# An antibody Fv against a Streptomyces zinc finger protein

How does an antibody grip a surface that mixes acidic side chains, prolines and exposed loop backbone? This site on a Streptomyces zinc finger protein poses that problem, since polar groups give up water on burial and need new partners. All structures and binding effects here are computed, not measured.

Target: MTEIVVYELDRPAAAPGGTQRRVRRVHVAPAAPGSHTVAGPRTLCGKDTFAMETTGLRPSEHPGEPWYPTEHASVACPDCDAVMEV

Starting Fv: VH: QVQLVQSGAEVKKPGASVKVSCKASGYTFTYYSMNWVRQAPGQGLEWIGVIRPFSGQTWLDQKFKDRVTITVDKSTSTAYMELSSLRSEDTAVYYCARGGRPGIPGYYWGQGTLVTVSS VL: EIVLTQSPATLSLSPGERATLSCRASESLSGYLGRLLNWFQQKPGQPPKLLIHAADQLASGVPSRFSGSGSGTDFTLTISSLEPEDFAVYFCQQRPSSSSTFGGGTKVEIK

Predicted complex (target, then binder):
Amino acid sequence: MTEIVVYELDRPAAAPGGTQRRVRRVHVAPAAPGSHTVAGPRTLCGKDTFAMETTGLRPSEHPGEPWYPTEHASVACPDCDAVMEV
Amino acid sequence: QVQLVQSGAEVKKPGASVKVSCKASGYTFTYYSMNWVRQAPGQGLEWIGVIRPFSGQTWLDQKFKDRVTITVDKSTSTAYMELSSLRSEDTAVYYCARGGRPGIPGYYWGQGTLVTVSS
Amino acid sequence: EIVLTQSPATLSLSPGERATLSCRASESLSGYLGRLLNWFQQKPGQPPKLLIHAADQLASGVPSRFSGSGSGTDFTLTISSLEPEDFAVYFCQQRPSSSSTFGGGTKVEIK
Repeated sequence: MTEIVVYELDRPAAAPGGTQRRVRRVHVAPAAPGSHTVAGPRTLCGKDTFAMETTGLRPSEHPGEPWYPTEHASVACPDCDAVMEV
Repeated sequence: QVQLVQSGAEVKKPGASVKVSCKASGYTFTYYSMNWVRQAPGQGLEWIGVIRPFSGQTWLDQKFKDRVTITVDKSTSTAYMELSSLRSEDTAVYYCARGGRPGIPGYYWGQGTLVTVSS
Repeated sequence: EIVLTQSPATLSLSPGERATLSCRASESLSGYLGRLLNWFQQKPGQPPKLLIHAADQLASGVPSRFSGSGSGTDFTLTISSLEPEDFAVYFCQQRPSSSSTFGGGTKVEIK
């Protein structure tokens, strides 16, 4: 199963005069059927992905490394992490 | 090859504290969670807590949350578990353990550290 | 908090017999989290050794006579035909998130 890292952001798309959106939580989702670049509808922890930002990061391409980017380690979803720690 | 080497056996009196170390080698220390588990003589396994070394985040069993501190030293690839206000029922072998990740199999345990609490 | 209850506490069998060990969780978890159950083998004086992860996935180097099954609240470890080296204590572990809990263990001893 190919997984794709997705970002839960702290607010909707930037408003006029707003600051850059920040990553609130890092999740991982199975790829949509027939794709290696499109996230499926649900994260491993069961959250809906449609409002999340899909990244270009696929954990299977980096075996032995954390599934999440290390700059976001403090906001890695614990439930997604538990599923990935096999 | 992955190795977890723990500090030596300790004898303590009730009310004291103990700090057990677990030095990791053979892998990138910050990439894997480190668990602490204990086993009283003739008894089962009891999970104490876990640390993510990269962020320093910890999760502790409620039974221990007021008495246990789990830390790491990234520069020496060493995890620590400190248990305070020791009681006789804290006499146990204390283990560190590292889980695996997909594609990199293995679940590794330290050799164990016997902590004896007696008056 | 989840409590794991293992049964029986002791299972007395002969080599070549089938062993069936039970682990029951006090509550069911949904989705992928509900399958985060490990089985460990432990012999006297040794740390535990992982046998099964994710309820039914055989760990590397573990003989195929070991298998795991179950979901929700009821999980089973089966040893299809006991070998002399299989007489040991077996623990289940569930990881509902970053936390963890162990069952009380089942001792498999020679009859």

Numbering runs sequentially along each chain. Antibody residues are marked heavy or light, and all others belong to the target. Each variant is compared with the parent, the best design so far.

## Light S97I

What happens when this CDR-L3 serine becomes isoleucine?

Prediction: The variant performs about like the parent in silico and is not kept. Serine's hydrogen bond to D79 is lost and isoleucine only grazes P78 and D79, suggesting that the bond is dispensable.

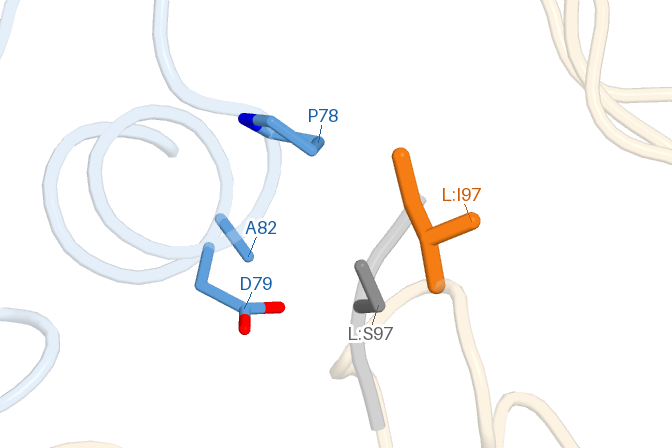
Light S97I near target P78, D79 and A82, with the old side chain gray, the new one orange and the target blue. Only one of the repeated predictions is pictured each time, with dashes for its possible hydrogen bonds; the text follows the consensus of the predictions, so the two can differ.

## Heavy I104R

How does arginine fare in place of isoleucine in CDR-H3?

Prediction: It makes a better predicted binder, which becomes the parent. Isoleucine touches P63 and G64, arginine just G64, and heavy R101 gains P66. These contacts hardly explain the gain, though positive charge may suit the acidic target.

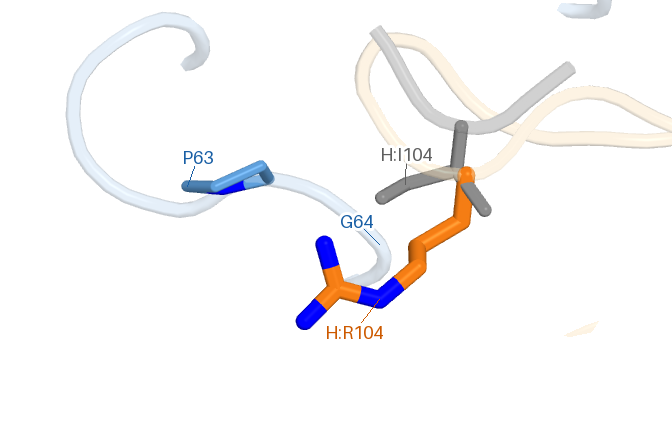
Heavy I104R near target P63 and G64.

## Heavy Y31L

Can leucine stand in for this CDR-H1 tyrosine?

Prediction: The variant underperforms badly in silico. Leucine retains E65 and P66 and adds G64, but the pose shifts and heavy Y32 loses its hydrogen bond to the G64 backbone. A flat ring against proline may help seat the antibody.

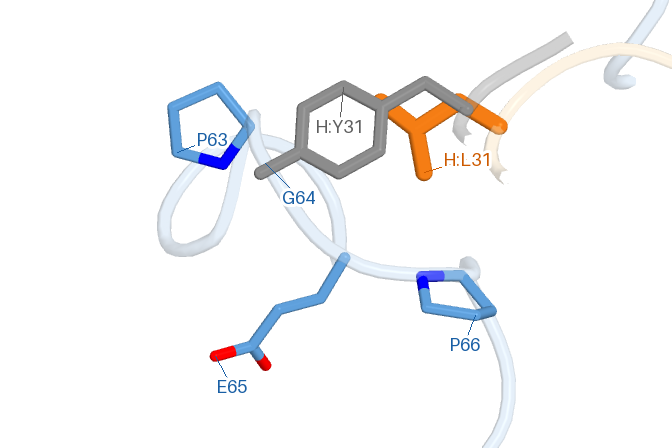
Heavy Y31L near target G64, E65 and P66, with the old binder overlaid on the new pose.

## Heavy G103Y and light L33T

What follows from tyrosine in CDR-H3 and threonine in CDR-L1?

Prediction: The result is a poorer predicted binder. Where glycine makes little contact, tyrosine reaches P59, S60 and P63 and hydrogen-bonds to E3 and the M1 backbone. Threonine gives up leucine's contact with D79. Either mutation could be responsible.

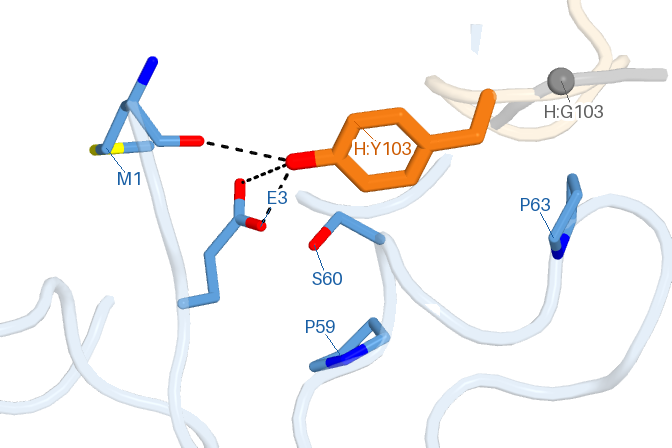
Heavy G103Y near target M1, E3, P59, S60 and P63.

## Light R95K

Does it matter which basic residue sits here in CDR-L3?

Prediction: In silico it makes little difference, and the parent stays. Lysine keeps the salt bridge to E85 but drops arginine's hydrogen bonds to the A82 and E85 backbone, which appear to add little.

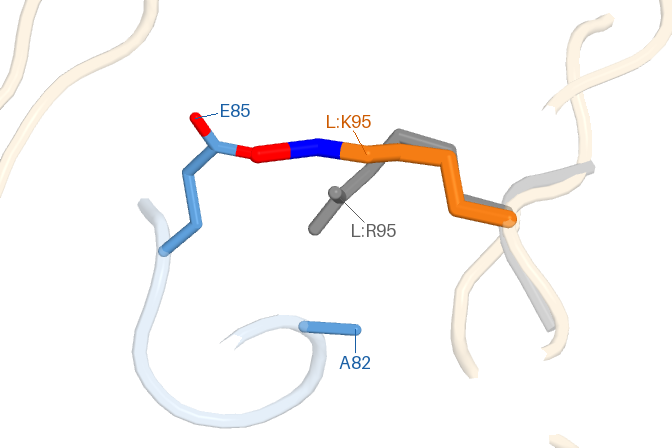
Light R95K near target A82 and E85.

## Heavy Y31D, Q57R and P102N

What does one polar substitution in each heavy CDR do?

Prediction: Together they give a much poorer predicted binder. Asparagine adds hydrogen bonds to the P59, H62 and E65 backbone. However, aspartate loses tyrosine's contact with E65, and arginine trades glutamine's bond to S74 for a place near the like-charged R25. Ring loss and repulsion are both plausible causes.

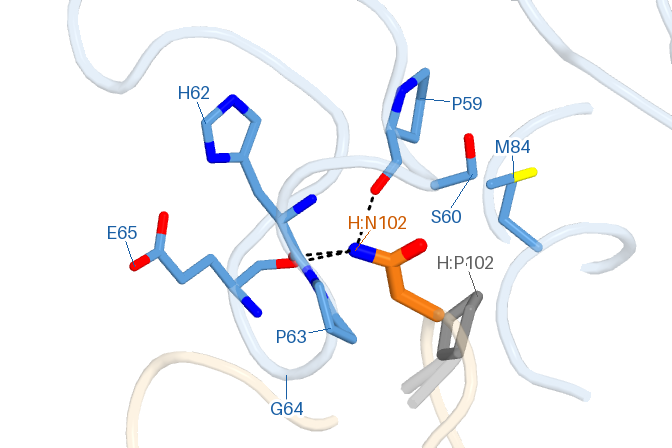
Heavy P102N near target P59, H62, G64, E65 and M84.

## Heavy G100Y

What if this CDR-H3 glycine becomes tyrosine?

Prediction: The variant underperforms the parent in silico. Tyrosine keeps the backbone hydrogen bond with V86 and rests against that residue, but heavy R101 loses its salt bridge to D81 and heavy P102 its backbone bond with G64. Added bulk probably disturbs the loop.

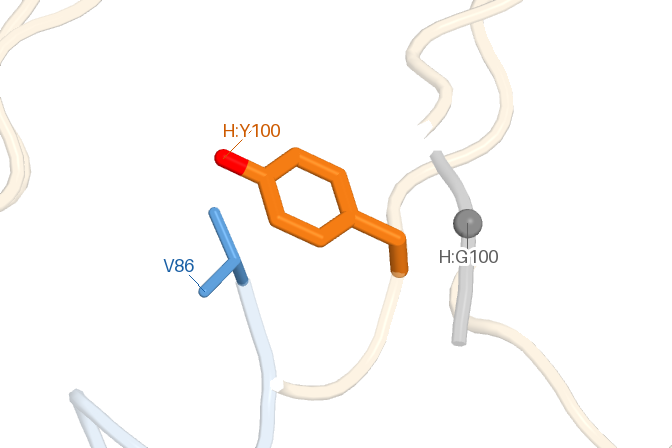
Heavy G100Y near target V86, with the old binder overlaid on the new pose.

## Heavy R104K and light L33K

How do lysines in CDR-H3 and CDR-L1 fare together?

Prediction: They yield a poorer predicted binder. Heavy K104 touches G64 as arginine does, while light K33 loses leucine's contact with D79 and finds no lasting partner. Adding positive charge near an acid does not guarantee a salt bridge.

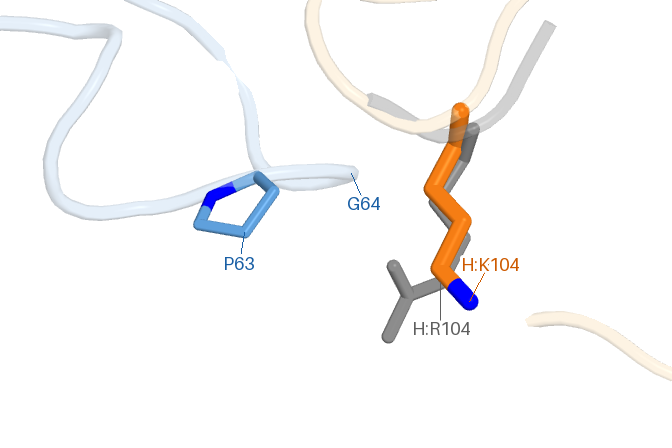
Heavy R104K near target P63 and G64.

## Heavy P102K and G103T

What comes of changing these two CDR-H3 neighbours?

Prediction: The pair outperforms the parent in silico and is carried forward. Lysine gives up proline's backbone bond with G64 but forms a salt bridge to E3 and a backbone bond with M84. Threonine, replacing a nearly contact-free glycine, lies against P59 and P63 and hydrogen-bonds to the G64 backbone. The two seem complementary, though neither is tested alone.

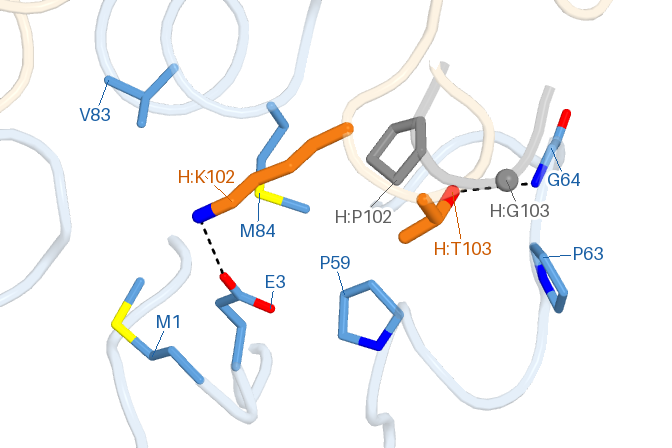
Heavy P102K and G103T near target E3, P59, P63, G64 and M84.

## Light Y32F and P96K

What is the effect of removing a CDR-L1 hydroxyl and adding a CDR-L3 lysine?

Prediction: This variant is a poorer predicted binder. The ring leaves L44 and V83 for G46. Neither residue at light 96 holds the target, yet neighbouring light S97 loses contact with P78 and D79, perhaps because proline shapes the loop.

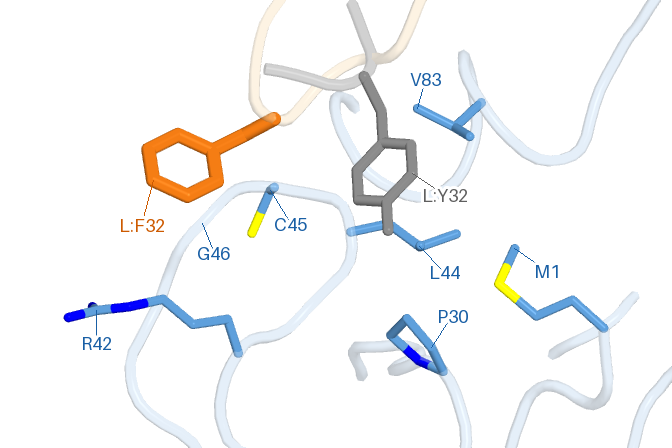
Light Y32F near target L44, G46 and V83.

## Heavy R104G and light N38T

How does the parent respond to glycine in CDR-H3 and threonine in CDR-L1?

Prediction: The variant underperforms by a wide margin in silico. Glycine loses most of arginine's contact with P63 and G64, and heavy T103 no longer bonds to G64. Threonine loses only a faint touch on V86. A looser CDR-H3 is a plausible cause, though not isolated.

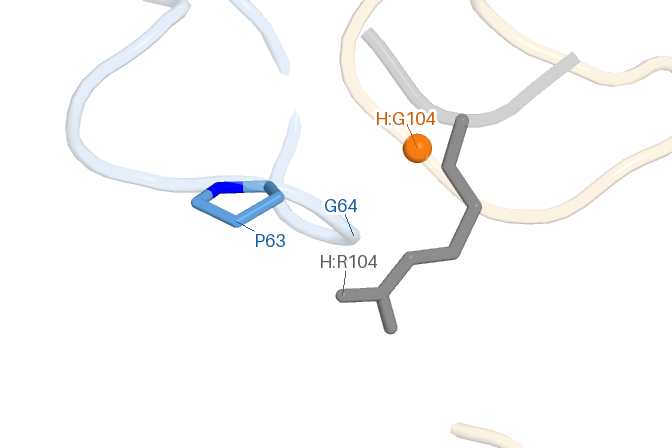
Heavy R104G near target P63 and G64.

## Heavy Y32S and T103H

What if CDR-H1 loses a ring while CDR-H3 gains one?

Prediction: A poorer predicted binder results. Histidine hydrogen-bonds to E3 and adds S60, but both original side chains' bonds to the G64 backbone disappear, and serine has no stable contact. The new contacts apparently cannot compensate.

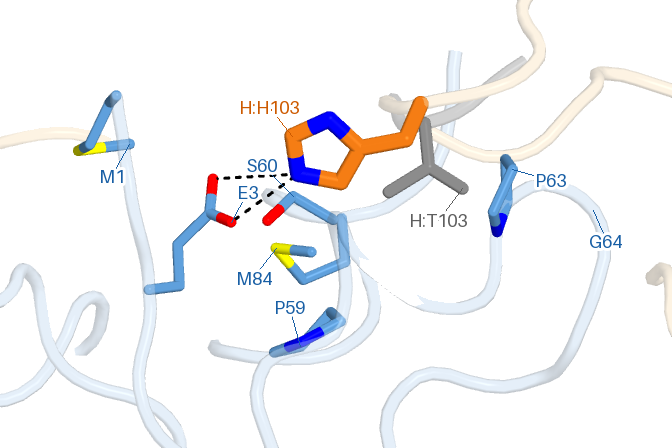
Heavy T103H near target E3, P59, S60, P63 and G64.

## Heavy G100H and Y107I

How do mutations at both ends of CDR-H3 play out?

Prediction: In silico, the variant greatly underperforms. Histidine touches V86 and bonds to its backbone, but isoleucine loses tyrosine's contact there, and light R95 loses its bond to A82. Crowding at heavy 100 would fit the earlier tyrosine result, though either mutation may contribute.

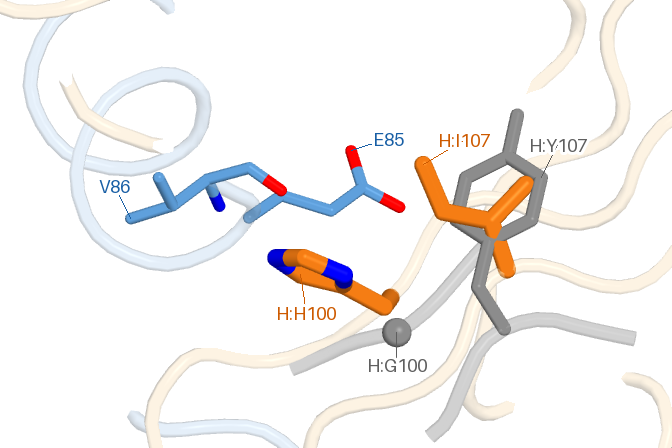
Heavy G100H and Y107I near target E85 and V86.

## Heavy S33N, heavy F54L and light R95K

What happens when CDR-H1, CDR-H2 and CDR-L3 change together?

Prediction: The variant is a better predicted binder and becomes the parent. Asparagine hydrogen-bonds to both D81 and E85, where serine reaches only E85. Leucine retains phenylalanine's contacts with T70 and A73, while heavy R52 gains bonds to the A73 and A76 backbone. Lysine bonds to the V86 backbone, giving up arginine's salt bridge to E85. Since light R95K alone was neutral earlier, the heavy mutations are likelier contributors.

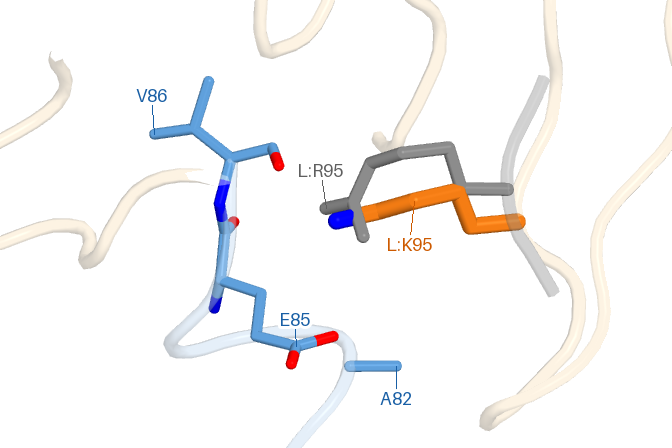
Light R95K near target A82, E85 and V86.

## Heavy Y31F and light S98T

What do conservative swaps in CDR-H1 and CDR-L3 achieve?

Prediction: The variant is about as good a predicted binder as the parent, which stays. Phenylalanine preserves contact with E65 and P66, suggesting that the ring matters more than the hydroxyl. Threonine sits more firmly against P78 than serine, without evident benefit.

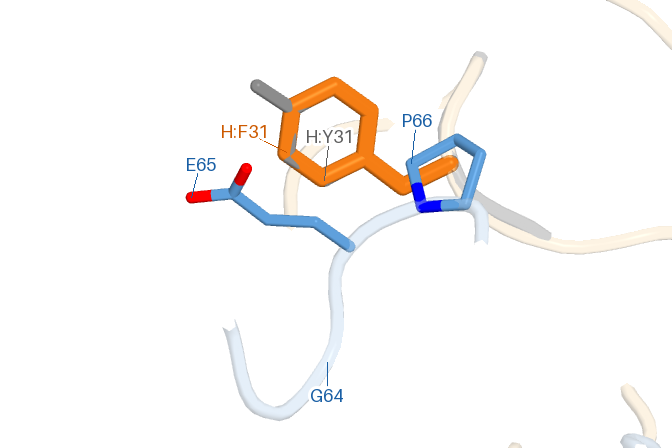
Heavy Y31F near target G64, E65 and P66.

## What does this target want?

The best design carries heavy S33N, F54L, P102K, G103T and I104R, plus light R95K. It is a far better predicted binder than the start, with a confidently modelled interface.

Final Fv: VH: QVQLVQSGAEVKKPGASVKVSCKASGYTFTYYNMNWVRQAPGQGLEWIGVIRPLSGQTWLDQKFKDRVTITVDKSTSTAYMELSSLRSEDTAVYYCARGGRKTRPGYYWGQGTLVTVSS VL: EIVLTQSPATLSLSPGERATLSCRASESLSGYLGRLLNWFQQKPGQPPKLLIHAADQLASGVPSRFSGSGSGTDFTLTISSLEPEDFAVYFCQQKPSSSSTFGGGTKVEIK

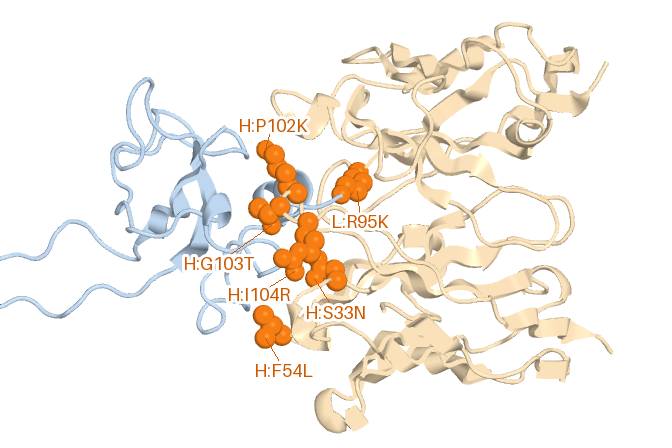
The final complex, with the target pale blue, the binder pale orange and side chains that differ from the start as orange spheres.

Along the P63–P66 loop, the predictions favor an aromatic ring at heavy 31, arginine at heavy 104, and hydrogen-bond donors to the G64 backbone from heavy Y32 and T103. The acids take well-placed partners: heavy K102 for E3, heavy R52 and R101 for D81, and heavy N33 for D81 and E85. Near V86, the favored arrangement is glycine at heavy 100 with tyrosine at heavy 107. Light Y32, L33 and L36 cover the patch around L44, D79, A82 and V83.

The predictions argue against bulk at heavy 100 and losing the ring at heavy 31. With less certainty, because these mutations came in combinations, they also disfavor rings at heavy 103, glycine at heavy 104, polar replacements for light L33 and positive charge near R25. Extra contacts seem to offer little when they cost existing ones.